# Shaping a nanobody interface against a Roadblock/LAMTOR2 domain protein

A surface that mixes carboxylates with hydrophobic side chains poses a double problem: a binder has to cover the nonpolar groups while compensating any charges that it removes from water. The site studied here, on a Roadblock/LAMTOR2 domain-containing protein from a Bacillota bacterium, was of this kind, with acidic loops and the C-terminus bordering aromatic and aliphatic residues.

Target sequence: MDYKVMLDGTLKKVEGVLTVSFCGVDGLGIANSTYPVLPPNLEIGDAQVATFIVHKRDSLKQIGVEGFVEDITIAGRYVVLIRMVSDDYFVSMICSQLVNIKKARYHLFLLAEQLKREIT

Starting nanobody sequence: DVQLVESGGGVVQPGGSLRLSCVASGYTVSNADSGWYRQAPGKEREKVAHISRSGRTTYADSAKGRFTISRDESKNTVYLQMNSLRPEDTAAYYCRAFVPSRAGPYWGQGTLVTVSS

Here is the predicted structure of the unmutated complex.
Amino acid sequence: MDYKVMLDGTLKKVEGVLTVSFCGVDGLGIANSTYPVLPPNLEIGDAQVATFIVHKRDSLKQIGVEGFVEDITIAGRYVVLIRMVSDDYFVSMICSQLVNIKKARYHLFLLAEQLKREIT
Amino acid sequence: DVQLVESGGGVVQPGGSLRLSCVASGYTVSNADSGWYRQAPGKEREKVAHISRSGRTTYADSAKGRFTISRDESKNTVYLQMNSLRPEDTAAYYCRAFVPSRAGPYWGQGTLVTVSS
């Protein structure tokens, strides 16, 4: 399976999605797809997102909340979406603030489900 | 380039034990997610056991408490220890790996396990 092709397809499904990444929670970037022209200084931060996930899961577990599945972060001009593929892998999107969040979230879910079958 | 070679299958009586081995080449087993699948005649292939890259294991209900998946990095091998074998465990057993740096999952050729009196 060509993961780049899967991510490219997902990127094209939703206007306003700038990056799509498939990554391990240990920071291993497996594949990514980027819009041809990205805003200046925007980077693919797979390792930073992975660190965020690990810390958030640990914090939630300390208050008795397990089963972390997804995160939606609105920060400045961006929306960052995260969806777990398994305990060890995730997919993410960095989107412009004008993105249709519901549509982006849905297509990220579909991508995560396809990749789950590749892992397990 | 990626190869998985299973061994250790054979004929065993009910209640017996077998240990299956899957020797990997072209990647390091600690960098991959690995699993054992089986297919009995006339049935669909089913997952038996899985070990994630981080070492977390999961099992099918039919295997819990009887089978153990493990790996040995020094031999680049994934194992399936099968205890308390039953006739319904009779199947071809396949090793599977998801290797993040490579496209697609990889399968071994399979090893036959027959449990009969």

All structures and outcomes came from computed models of the complex and their evaluation, not from measurement. Residues were numbered sequentially along each chain, without an antibody numbering scheme.

In the starting model, the nanobody's second complementarity-determining region (CDR2) faced target Asp26, Asp87 and Asp88. CDR3 lay across the hydrophobic residues, CDR1 met target Tyr89, and framework Tyr37 hydrogen-bonded to the backbone of target Thr120. Each round mutated the best design so far, called the reference, and was compared with it.

## 1. D33Q+R56Y

Binder Asp33, in CDR1, hydrogen-bonded to target Tyr89 and rested against it and Ile119, close to the like charge of target Asp88. Binder Arg56, in CDR2, formed salt bridges with target Asp87 and Asp88. D33Q+R56Y made both positions neutral.

The modelled interface deteriorated, and the starting design remained the reference. No reliable binding geometry emerged. Losing the salt bridges may have outweighed any relief of repulsion, although the effects of the two mutations could not be separated.

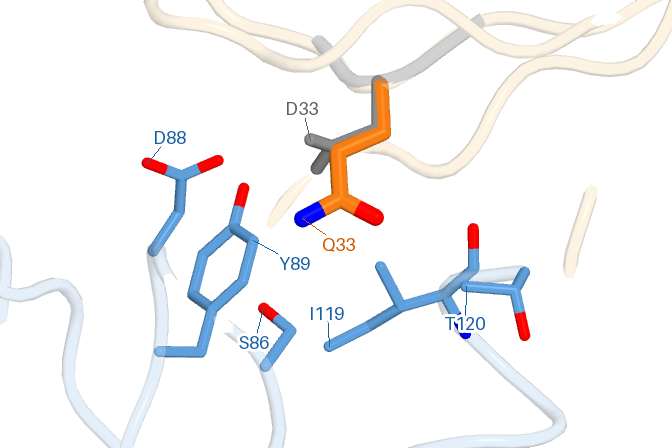
D33Q is overlaid on the reference pose near target Asp88, Tyr89 and Ile119, with the old side chain gray, the new one orange and target residues blue. Each close-up shows one of several predicted models, with close polar atoms joined by dashes; some don't hold up in repeat predictions, and the text doesn't count them.

## 2. F98Y

F98Y added a hydroxyl to the CDR3 ring that nestled among target Tyr3, Phe22, Tyr89, Glu118 and Ile119.

With this mutation the modelled interface deteriorated, so phenylalanine was kept. The variant could not be placed with confidence. A hydroxyl needs both room and a hydrogen-bonding partner, and this largely nonpolar patch may have lacked either one.

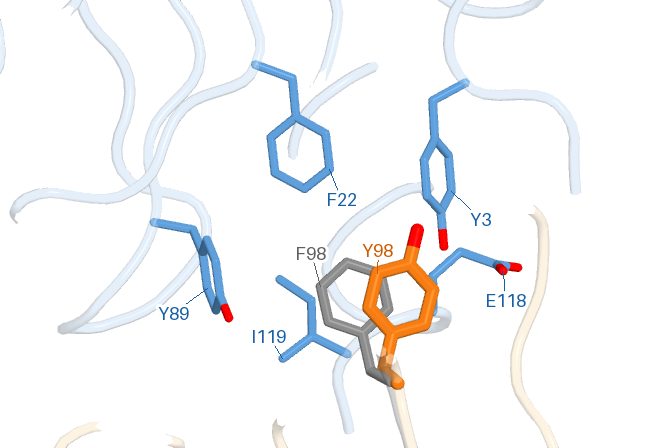
F98Y is superimposed on the reference pose among target Tyr3, Phe22, Tyr89, Glu118 and Ile119.

## 3. D33G

D33G removed the CDR1 side chain that touched target Tyr89 and Ile119 and lay near Asp88.

The modelled interface deteriorated and the mutation was dropped. Its position on the target was uncertain, but the result suggested that the aspartate's hydrogen bond and packing were worth more than its repulsion cost. Glycine may also have loosened the loop.

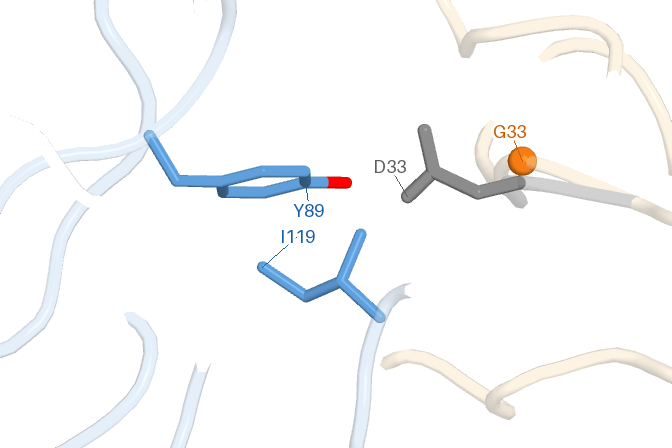
D33G is laid onto the reference pose beside target Tyr89 and Ile119.

## 4. P105L

Binder Pro105, in CDR3, only grazed target Tyr3 and Glu118. P105L exchanged its backbone-constraining ring for a flexible aliphatic side chain.

The modelled interface improved greatly, and this variant became the reference. Leucine made the same marginal contacts, while changes appeared elsewhere. Binder His50 now leaned on target Thr120, binder Arg53 hydrogen-bonded to the backbone of target Asp88, and binder Phe98 traded contact with target Glu118 for Ile30. Binder Arg96 lost its hydrogen bond to the backbone of target Arg117. Removing proline plausibly allowed CDR3, and the nanobody with it, to settle differently.

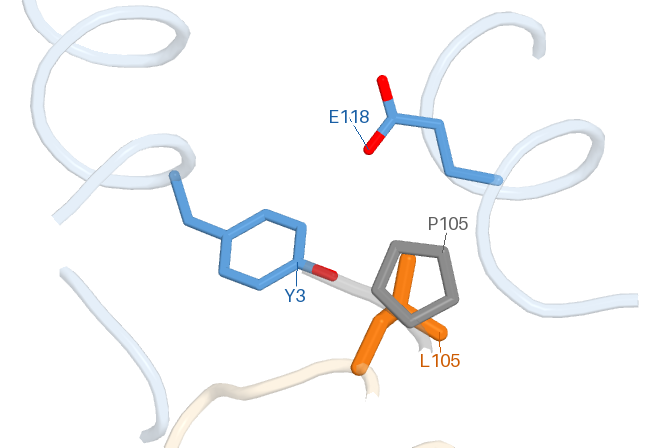
P105L is shown beside target Tyr3 and Glu118.

## 5. R53K+T57L

R53K+T57L altered two CDR2 residues. Binder Arg53 formed a salt bridge with target Asp26 and engaged Asp88 and Tyr89 through packing and hydrogen bonds, whereas binder Thr57 had no persistent contact with the target.

The pair improved the modelled interface, and both mutations were carried forward. Lys53 retained only the salt bridge, Leu57 found no stable partner, and the backbone of binder Ser54 gained a hydrogen bond to target Asp88. The slimmer lysine might have let the loop fit better while preserving its charge, but neither mutation could be credited alone.

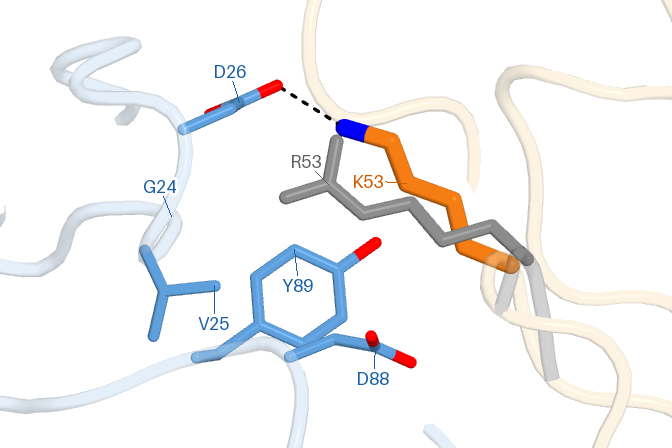
R53K is shown with target Gly24, Val25, Asp26, Asp88 and Tyr89.

## 6. D33E+S54A

D33E+S54A lengthened the CDR1 acid that contacted target Tyr89 and Ile119, and removed the hydroxyl of CDR2 Ser54, which bonded to target Asp88 through both side chain and backbone.

A large deterioration of the modelled interface followed, leaving the reference unchanged. The prediction gave no dependable arrangement of the complex. Glutamate may have misplaced the carboxylate, while alanine gave up a donor suited to target Asp88; either could have contributed.

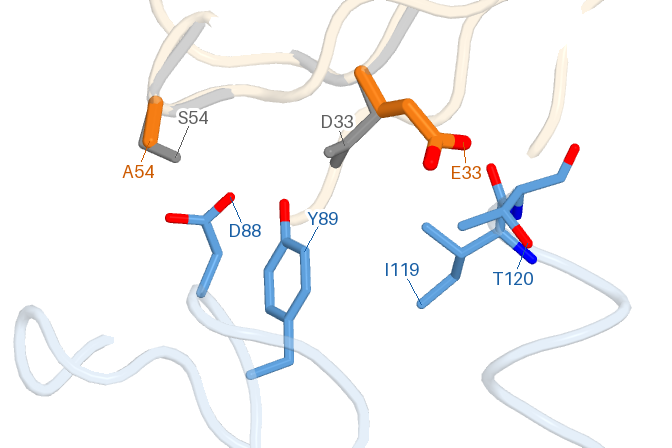
D33E+S54A is overlaid on the reference pose near target Asp88, Tyr89, Ile119 and Thr120.

## 7. A103I

Binder Ala103, in CDR3, brushed target Tyr3 and Ile30. A103I replaced its methyl group with a larger, branched side chain.

The modelled interface deteriorated sharply, and alanine stayed. Isoleucine did pack against target Tyr3, but binder Phe98 lost contact with target Ile30. Added bulk at the edge of the hydrophobic patch may therefore have disturbed the fit at its centre.

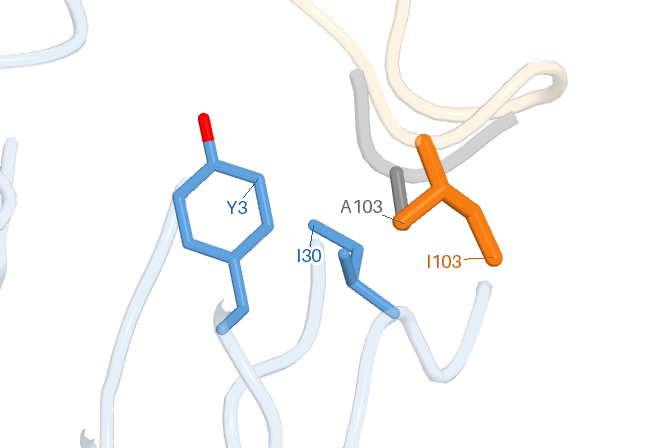
A103I is shown next to target Tyr3 and Ile30.

## 8. D33W+R96N

D33W+R96N put an indole where the CDR1 aspartate met target Tyr89 and Ile119. It also shortened CDR3 Arg96, which hydrogen-bonded to the backbone of target Glu118 and Ile119.

The modelled interface deteriorated severely, and neither mutation was retained. Without a trustworthy pose, the cause remained conjectural: tryptophan could have crowded its neighbours, and asparagine was probably too short to reach the target's backbone carbonyls.

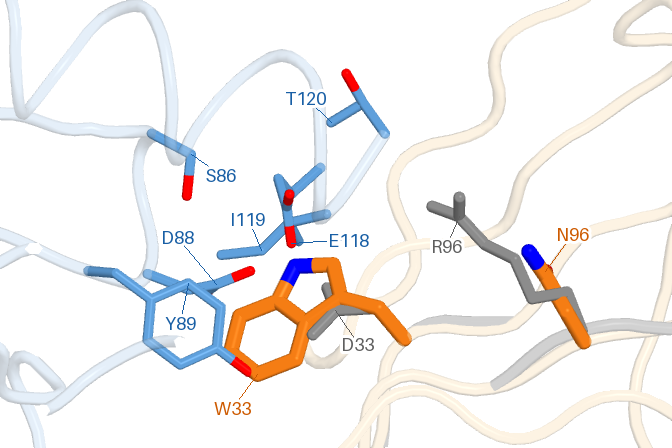
D33W+R96N is laid onto the reference pose with target Asp88, Tyr89, Glu118, Ile119 and Thr120.

## 9. S52N+F98M

In CDR2, Ser52 hydrogen-bonded to target Asp88, and in CDR3, Phe98 contacted target Tyr3, Phe22, Ile30, Tyr89 and Ile119. S52N+F98M substituted an amide and a flexible thioether, respectively.

The reference was kept, because the modelled interface deteriorated greatly. No well-defined complex was predicted. Methionine, though hydrophobic, may have been a poor substitute for a flat ring, and asparagine may not have matched the serine's bonding geometry.

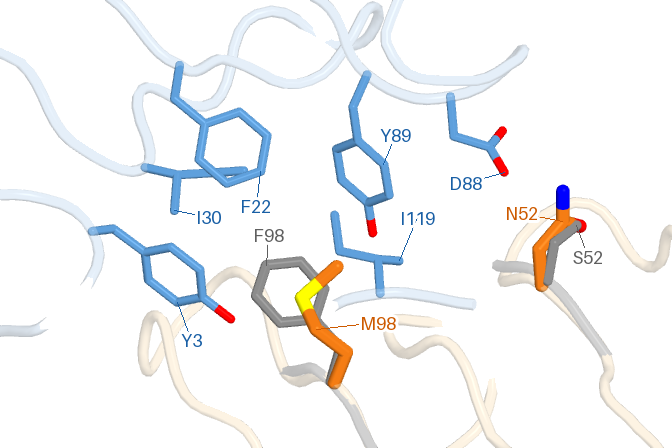
S52N+F98M is superimposed on the reference pose among target Tyr3, Phe22, Ile30, Asp88, Tyr89 and Ile119.

## 10. G104V

G104V introduced a branched side chain at a CDR3 glycine that lay in glancing contact with target Tyr3.

The modelled interface deteriorated, and glycine was retained. Valine still scarcely reached target Tyr3, although binder Ala103 now packed against that ring. These contacts did not explain the loss; the loop may have needed a backbone conformation that glycine adopts more easily.

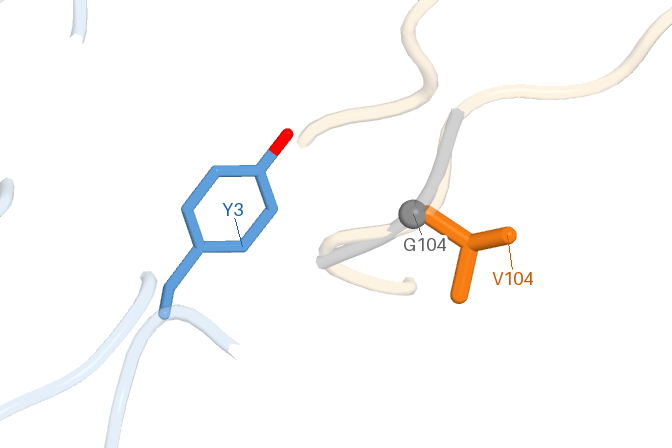
G104V is shown beside target Tyr3.

## 11. K53F

Binder Lys53 linked CDR2 to target Asp26 through a salt bridge. K53F exchanged its charge for an aromatic ring.

This single mutation caused the modelled interface to deteriorate sharply and was discarded. Phenylalanine lay against target Asp88 and Tyr89, but the salt bridge was gone. Binder Asp33 also lost its packing with target Ile119, and the backbone of binder Ser54 its bond to target Asp88. The charge pair probably helped to hold the surrounding interface in register.

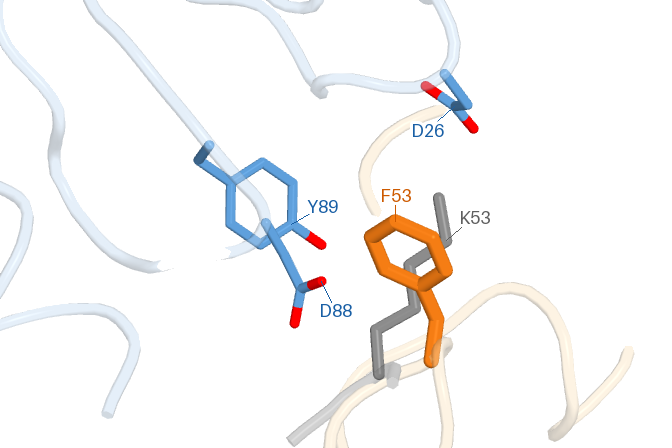
K53F is shown with target Asp26, Asp88 and Tyr89.

## 12. S54E+F98K

S54E+F98K introduced charges at CDR2 Ser54, a hydrogen-bond partner of target Asp88, and at CDR3 Phe98, which sat among the target's aromatic and isoleucine residues.

The modelled interface deteriorated greatly, so the reference stood. The variant had no convincing placement. In the reference geometry, glutamate would have faced another acid and lysine would have entered a nonpolar patch, both likely penalties.

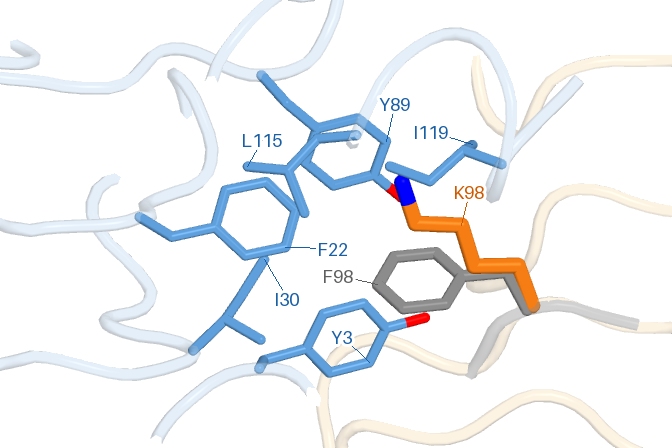
F98K is overlaid on the reference pose among target Tyr3, Phe22, Ile30, Tyr89, Leu115 and Ile119.

## 13. A103W

A103W placed a large aromatic side chain at the CDR3 alanine that lightly touched target Tyr3 and Ile30.

The result was a severe deterioration of the modelled interface, and the mutation was rejected. New contacts could not be reliably assigned. Together with A103I, this suggested that the position had little room for bulk, whether aliphatic or aromatic.

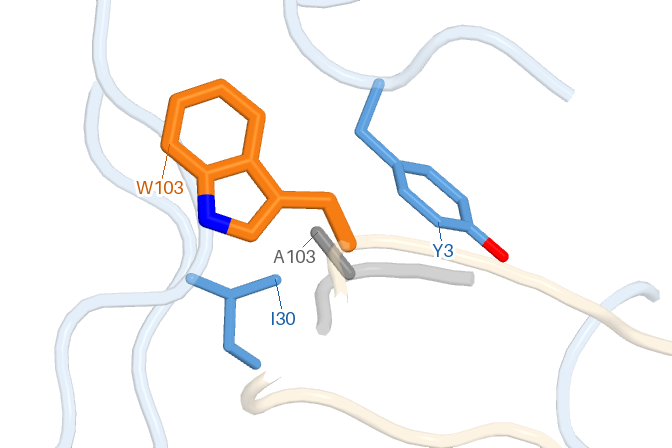
A103W is laid onto the reference pose beside target Tyr3 and Ile30.

## 14. K53R+L105A

K53R+L105A restored arginine at the CDR2 position paired with target Asp26 and trimmed the CDR3 leucine that skimmed target Tyr3 and Glu118.

The modelled interface held roughly level, and the reference was not replaced. Arg53 kept the salt bridge and recovered its contacts with target Asp88 and Tyr89, while Ala105 remained peripheral. Binder Arg96 gained a salt bridge with target Glu118, and the backbone of binder Ser54 lost its bond to target Asp88. Unless opposing effects cancelled, either cation could serve at position 53, and the earlier gain at position 105 owed more to removing proline than to leucine's size.

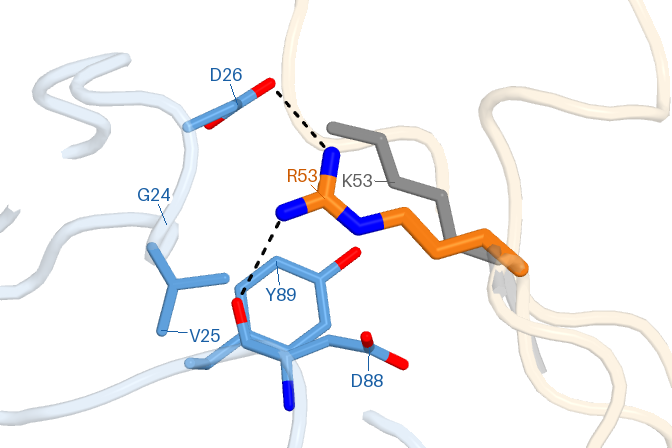
K53R is shown with target Gly24, Val25, Asp26, Asp88 and Tyr89.

## 15. D33R+F98I

D33R+F98I reversed the charge of the CDR1 residue beside target Asp88, Tyr89 and Ile119, and replaced the CDR3 ring on the hydrophobic patch with a branched aliphatic group.

The modelled interface deteriorated steeply, and both mutations were set aside. The nanobody's orientation was left unresolved. Any attraction between arginine and target Asp88 may have been outweighed by its length, by the loss of aromatic packing, or by both.

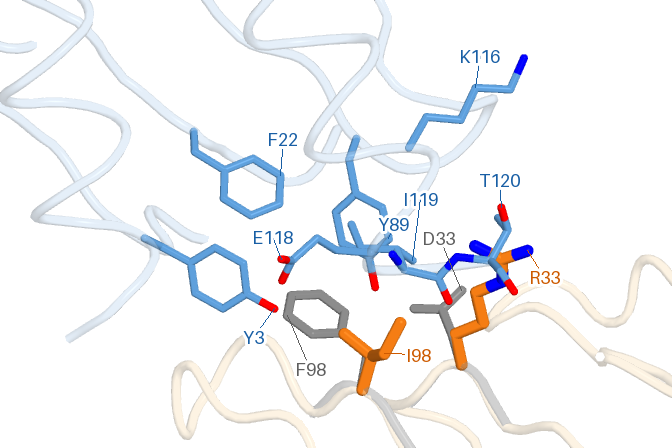
D33R+F98I is superimposed on the reference pose near target Tyr3, Phe22, Tyr89, Glu118 and Ile119.

## 16. L105I

Binder Leu105, in CDR3, made only faint contact with target Tyr3 and Glu118. L105I moved its branch point closer to the backbone without changing its size.

The modelled interface improved, making this variant the reference. Isoleucine touched the same residues just as lightly, so direct contacts did not account for the gain. Its branching may have favored a suitable CDR3 conformation.

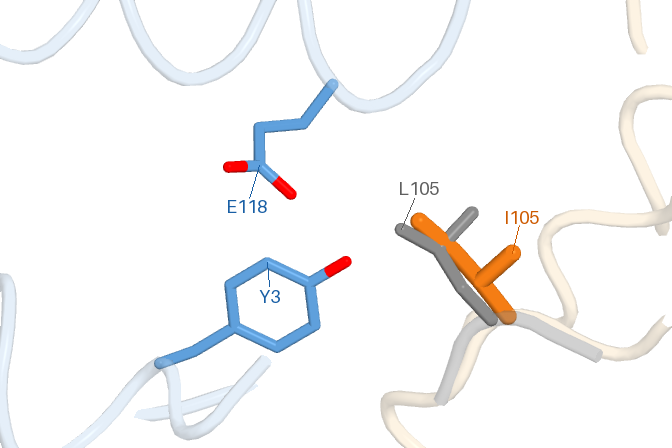
L105I is shown beside target Tyr3 and Glu118.

## The resulting design and the preferences of the site

The best design carried R53K+T57L+P105I, and its modelled interface was confidently predicted and greatly improved over the start.

Final nanobody sequence: DVQLVESGGGVVQPGGSLRLSCVASGYTVSNADSGWYRQAPGKEREKVAHISKSGRLTYADSAKGRFTISRDESKNTVYLQMNSLRPEDTAAYYCRAFVPSRAGIYWGQGTLVTVSS

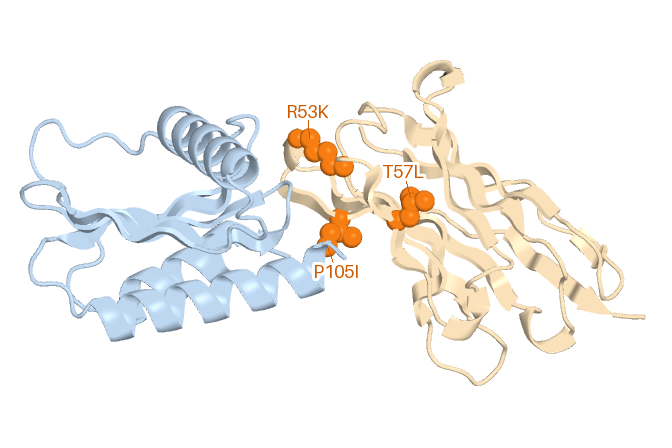
The whole final complex is shown with the target pale blue, the binder pale orange and the side chains that differ from the start as orange spheres.

The predictions favored a hydrophobic centre built on binder Phe98, which contacted target Tyr3, Phe22, Ile30, Tyr89 and Ile119, with binder Pro100 alongside. Every variant that replaced this phenylalanine fared worse, although only tyrosine was tested alone. Binder Asp33 was likewise preferred against target Tyr89 despite the nearby acid, with only glycine tested in isolation.

Opposite the acidic loops, the models favored cations and small hydrogen-bond donors: binder Lys53, or possibly arginine, for target Asp26, binder Arg56 for target Asp87, and binder Ser54 for target Asp88. The evidence was most direct at position 53, since positions 52, 54 and 56 were changed only in pairs of mutations. Binder Tyr37, His50 and Arg96 supplied hydrogen bonds to the target's C-terminal backbone.

At the CDR3 periphery, the predictions favored small residues at positions 103 and 104 and an aliphatic replacement for proline at 105, with isoleucine the best of those tried. They argued against enlarging Ala103 or Gly104, adding polarity at Phe98, or trading the positive charge at position 53 for hydrophobic contact.